# A minibinder against a Burkholderiaceae response regulatory domain

The starting design was a 75-residue minibinder that laid its β-strands against helices and loops of a response regulatory domain-containing protein from Burkholderiaceae.

Target sequence: MHDKTVCIIDDEMAMRQSLESLVRSMGVRVRLYASAEAFLEQGRSGPLHCIVCDIQMQRMSGIELLACLRAGRCDVPVIFVTAHPSARRLLEARRLGAMCVLEKPFDPRELVQWLMRALARC

Starting binder: SSKRVYAFLRRDEKGNLIMIQVVVIDGKVVDALLAVITPEGKITTIEAPDIDAPATIAGKKVRVIVKDKKLTIIQ

Predicted starting complex, target first:
Amino acid sequence: MHDKTVCIIDDEMAMRQSLESLVRSMGVRVRLYASAEAFLEQGRSGPLHCIVCDIQMQRMSGIELLACLRAGRCDVPVIFVTAHPSARRLLEARRLGAMCVLEKPFDPRELVQWLMRALARC
Amino acid sequence: SSKRVYAFLRRDEKGNLIMIQVVVIDGKVVDALLAVITPEGKITTIEAPDIDAPATIAGKKVRVIVKDKKLTIIQ
């Protein structure tokens, strides 16, 4: 796990830091971004094995980010975590190839299981 | 309606990570989830914590509390 890197994208600092601590407890490297734009500007260089991303963010949404990544032929696994799941968002996320969508508050065991699956693909 | 989920991170005296997710709707706490993670990374507890309430949070006001697995906040 030490050679794996996960990006966490969430506009809520406390959530971002909590996700960081959870993922680091798996022995995984973590990079943090407060927005999809910051990730696109700075996060695309270097190793990246999974993205944990919020859906509703002020400017670019997580779904818009995923669409941008897939249009650019980036197939990195994406796990969404959202306070506002809906049938529409689930269908959009699945159409674009998200690994899963978890509702906040999420069960940390479920997130860890999805992360292990995403990271094993490498 | 305005739903936000905030997460808070604390450590206990044994080095465990206490992760608390608080669900706030229209400025009021309506639910929460607490997880305990050992220094070795094992998740040993997931439960609904006590609380105390009210909230708002990013726009401030607060109180919150939680209780035996701690937190607090207040002003």

Binder V5, Q21, V23 and L33 gathered around target P105, while binder M19, A35 and I43 met target P108. Binder A7, L9 and L17 lined the target helix bearing M15, S18 and S21. Binder K3 and R4 formed salt bridges with target E103 and E12, respectively.

All structures here were computed, and each outcome reflects a prediction about the interface, not a measured affinity.

## Round 1: R4→D + A35→L

R4→D + A35→L was predicted to diminish binding greatly. Binder R4 had paired with target E12, and A35 had rested on target P108, but the variant could not be placed reliably. Charge repulsion or crowding by leucine could each have been responsible.

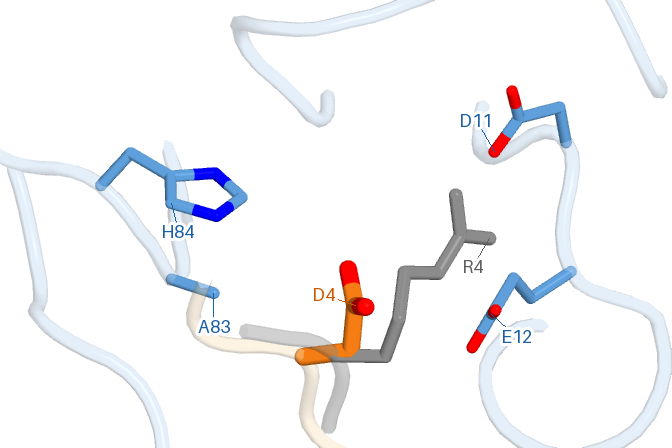
R4→D near target D11, E12 and H84, with the old side chain gray, the new one orange and target residues blue. These views use one predicted model apiece and draw its polar contacts as dashes; the text counts only contacts that most of the models share.

## Round 2: L9→Q + Q21→L

Predicted affinity was far lower with L9→Q + Q21→L. Binder L9 had touched target S18 and S21, and binder Q21 had hydrogen-bonded to the backbone of target F106. Leucine's side chain cannot make that bond, though neither mutation could be singled out, and no dependable pose emerged.

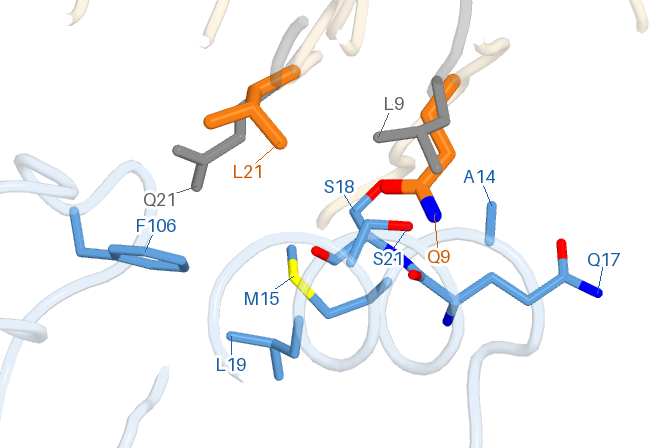
L9→Q + Q21→L laid onto the parent's pose, near target S18, S21 and F106.

## Round 3: L33→I

L33→I brought a predicted loss. Binder L33 had leaned on target P105, whereas the variant's placement was uncertain. Isoleucine is just as large but branches closer to the backbone, suggesting that shape mattered here.

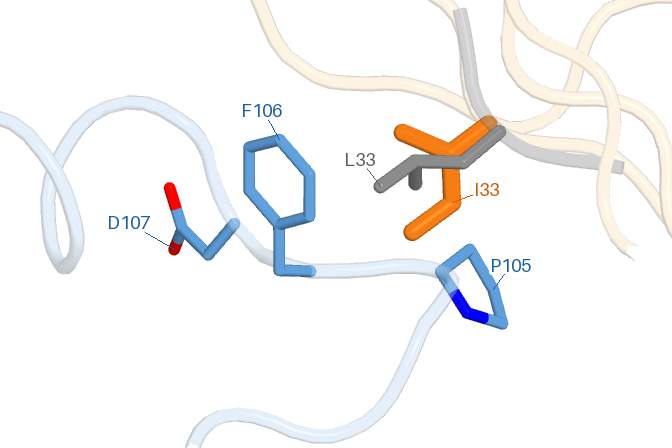
L33→I beside target P105, F106 and D107.

## Round 4: Q21→I

Q21→I was computed to be strongly unfavorable. Binder Q21 had lain against target P105 and F106 while bonding to the F106 backbone. Isoleucine gave no convincing pose, perhaps because this arrangement relied on a polar anchor.

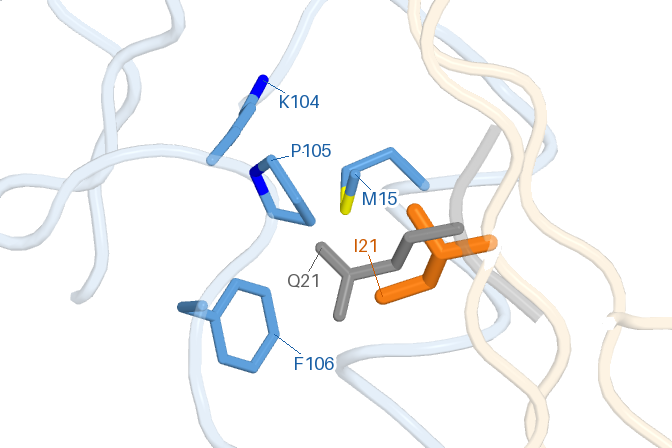
Q21→I laid onto the parent's pose, near target M15, P105 and F106.

## Round 5: F8→L

F8→L was predicted to be highly damaging. Binder F8 had only grazed target S18, so its contacts did not explain why the variant lacked a reliable pose. The ring may have supported the binder's own fold.

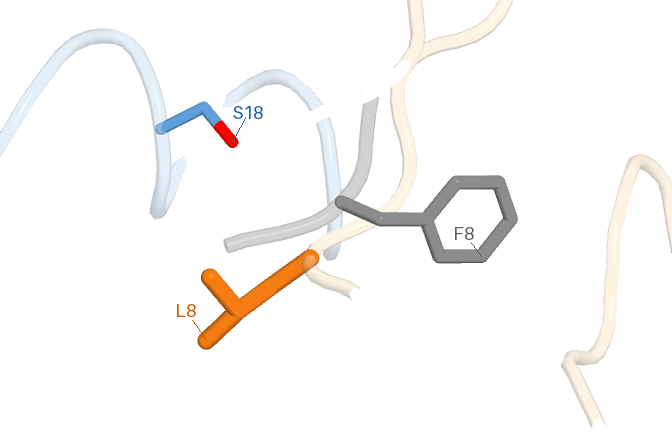
F8→L laid onto the parent's pose, near target S18.

## Round 6: G41→L

G41→L was predicted to boost binding and entered the parent sequence. Binder G41 had scarcely reached target S25, whereas leucine settled against both S25 and M26. Binder I37 also gained contact with target L22. The added side chain probably covered helix surface that glycine had left open.

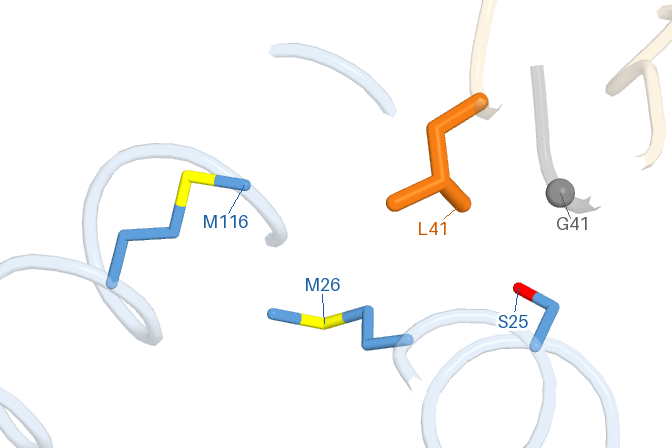
G41→L beside target S25, M26 and M116.

## Round 7: V23→E

A large predicted loss followed V23→E. Binder V23 had sat against target P105, and the variant could not be positioned with confidence. A carboxylate is costly to strip of water, and the nonpolar proline ring presumably offered nothing in return.

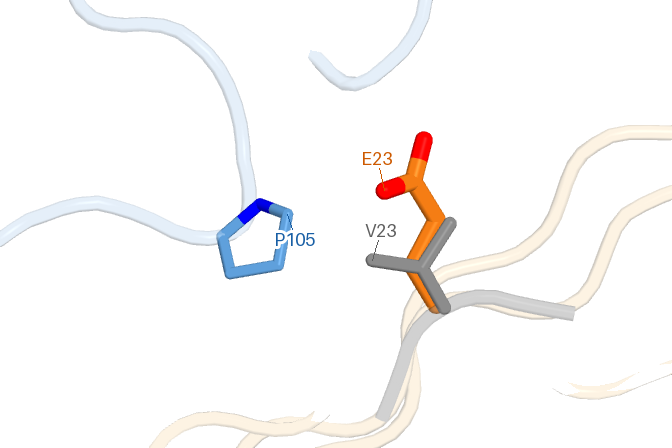
V23→E beside target P105.

## Round 8: L9→H

With L9→H, predicted affinity was much higher, and the mutation was carried forward. In the parent, binder L9 had touched target S21. Histidine lay against target Q17 and S18 and hydrogen-bonded to S18 and S21, so its ring nitrogens apparently suited these hydroxyls better than a hydrocarbon did.

Binder R11 also bonded to target S25, and binder M19 met target L22 and P108. Binder K3 lost its backbone hydrogen bond to target H84, and binder L33 left target P105.

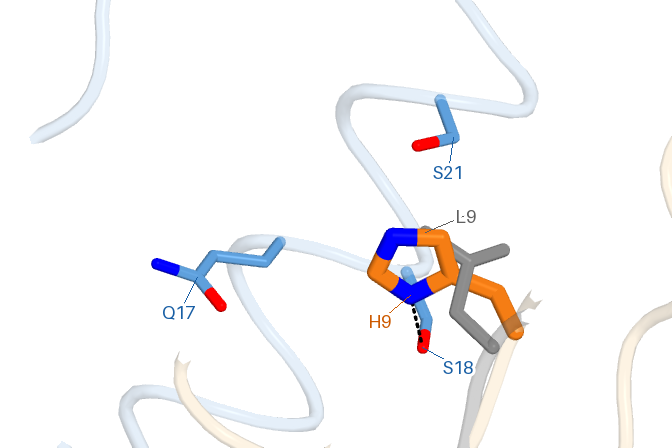
L9→H beside target Q17, S18 and S21.

## Round 9: A35→S

A35→S was computed to be favorable and joined the parent sequence. Serine touched target P108 as alanine had, leaving no obvious local explanation. Elsewhere, binder K3 regained its bond to target H84 and added one to the K104 backbone. Binder V5 met target P105, while binder M19 lost target P108.

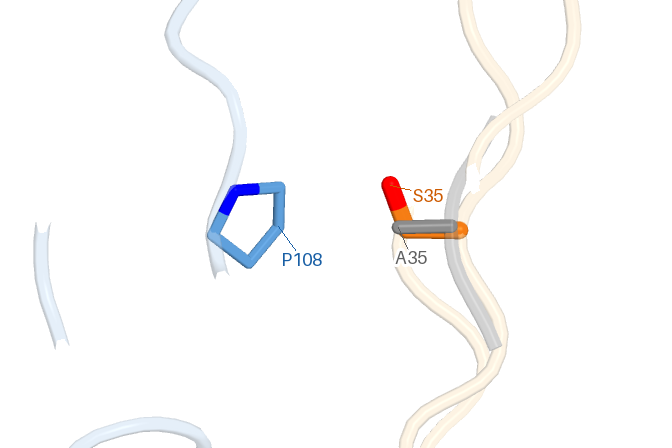
A35→S beside target P108.

## Round 10: Q21→L + A58→S

Q21→L + A58→S was predicted to be tolerated, with little net change, and the parent sequence was retained. The pose, however, was different. Binder position 21 exchanged target P105 and F106 for G72, and position 58 left target M13 and Q17 to hydrogen-bond with target E41. The similar outcome was therefore no evidence that leucine could replace glutamine at the original site.

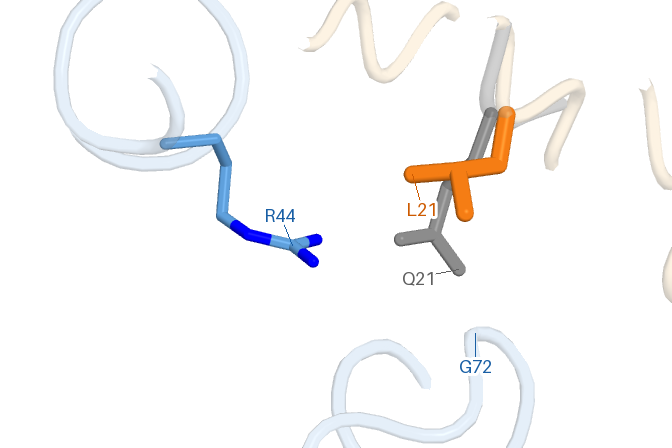
Q21→L near target R44 and G72, with the old binder laid onto the new pose.

## Round 11: I43→E

I43→E was predicted to diminish binding. Binder I43 had covered target P108, R109 and V112. Glutamate kept only R109 and came close to the negatively charged target D107, so repulsion and lost nonpolar contact were both plausible causes. Binder R4 gained a salt bridge to target D11, but hydrogen bonds were lost, including that from binder H9 to target S21.

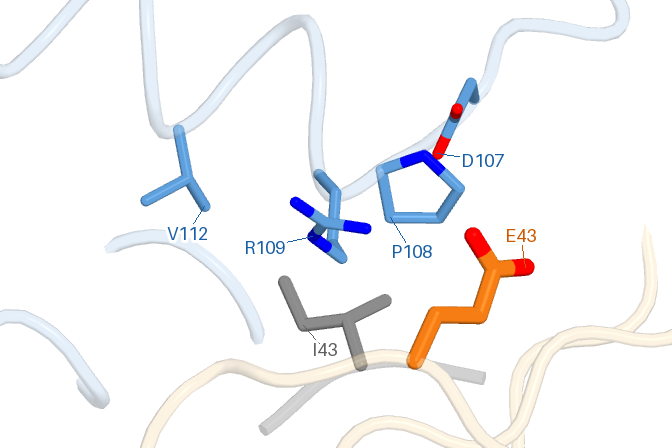
I43→E among target D107, P108, R109 and V112.

## Round 12: V5→W

Predicted affinity fell sharply with V5→W. Binder V5 had contacted target K104 and P105, but tryptophan kept only K104. Binder K3 lost its hydrogen bonds to target H84 and K104, and binder Q21 no longer nestled against target F106. The bulky ring may have pushed its neighbors away from the target.

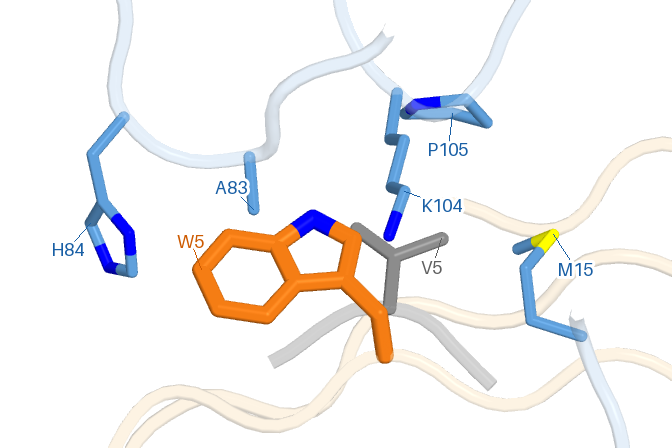
V5→W near target H84, K104 and P105.

## Round 13: R11→A + I57→W

R11→A + I57→W was predicted to be advantageous, and both mutations were kept. Alanine gave up binder R11's hydrogen bonds to target S25 and the S21 backbone. Binder I57 had merely brushed target M13 and Q17, whereas tryptophan rested on target A14.

Nearby, binder A58 also reached A14, and the backbone of binder G59 bonded to target Q17. Binder M19 regained target P108, although binder K3, V5 and L41 lost contacts with target H84, P105 and S25, respectively. A closer fit around A14 may have helped, but neither mutation was tried alone.

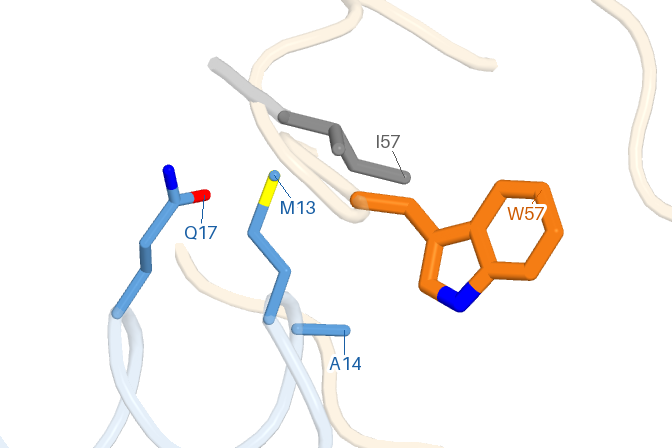
I57→W beside target M13, A14 and Q17.

## Round 14: A58→I

A58→I was computed to be very unfavorable. In its binder loop, A58 had fitted against target M13 and A14, yet isoleucine held no consistent contact. Binder M19 also lost target L22 and P108, though binder K3 and V5 recovered earlier contacts. The branched side chain was probably too large for this close approach.

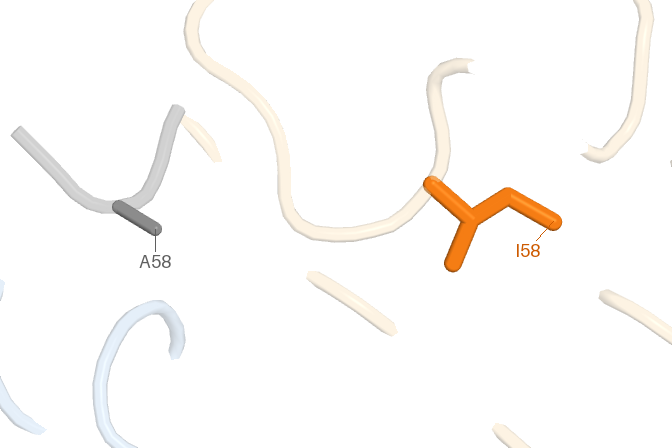
A58→I with the old binder laid onto the new pose and no target residue near enough to draw.

## Round 15: A7→L + L17→F

A7→L + L17→F produced a large predicted loss. Binder position 7 kept target M15 and added S18, while position 17 kept target S21 and L22 and added S25. However, binder H9 lost its packing with target Q17, binder Q21 its packing with target F106, and binder T45 its hydrogen bond to target D107. One or both larger residues may have gained contact at their neighbors' expense.

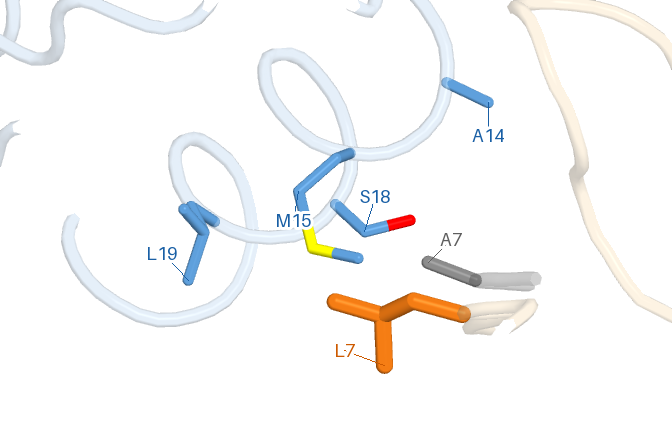
A7→L near target A14, M15 and S18.

## Round 16: L41→V

L41→V left predicted affinity about the same, so the parent sequence stood. Valine preserved the contact with target M26 and added target V112, while binder I37 lost target P108. Either aliphatic side chain seemed adequate here.

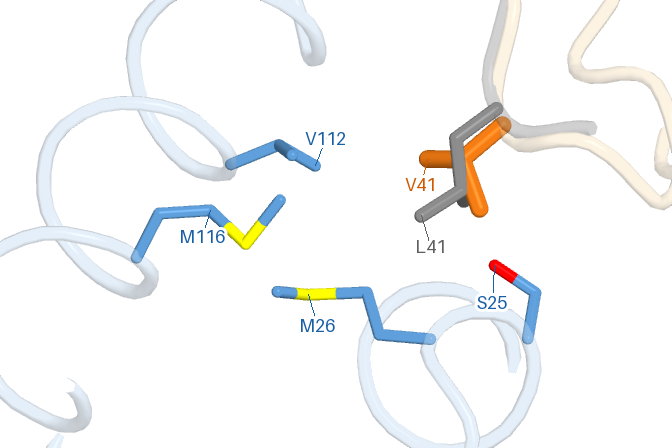
L41→V near target S25, M26 and V112.

## The resulting design

The best design overall came from round 13 and carried L9→H + R11→A + A35→S + G41→L + I57→W. Its predicted affinity was far higher than the starting design's, and its interface was modelled with confidence.

Final binder: SSKRVYAFHRADEKGNLIMIQVVVIDGKVVDALLSVITPELKITTIEAPDIDAPATWAGKKVRVIVKDKKLTIIQ

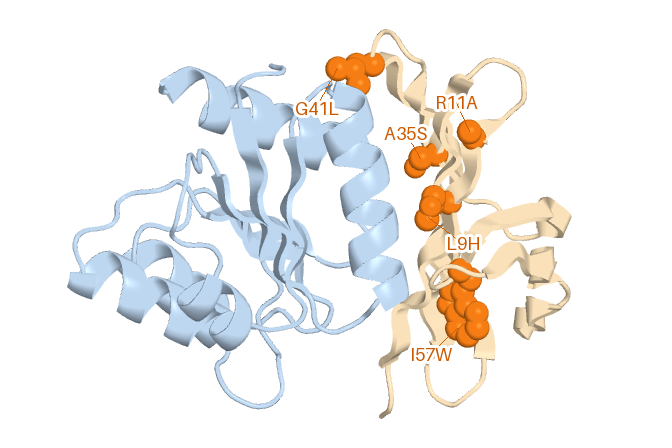
The whole final complex, with the target pale blue, the binder pale orange and side chains that differ from the start as orange spheres.

## What this target wants from a binder

The predictions favored mostly nonpolar cover for the target's prolines: binder V23 and L33 on P105, and binder M19, I37 and I43 on P108, alongside a small serine at position 35. They also favored leucine or valine at binder position 41, against target M26.

Polar residues were favored where they had partners. Binder H9 bonded to target S18 and S21, binder Q21 to the target F106 backbone, and binder K3 paired with target E103. Near target A14, the preferred design had a small alanine at binder position 58 beside W57, a tryptophan assessed only together with R11→A.

The predictions argued against glutamate at binder positions 23 and 43, extra bulk at 5 and 58, enlarging 7 and 17 together, isoleucine at 21 or 33, and leucine in place of binder F8.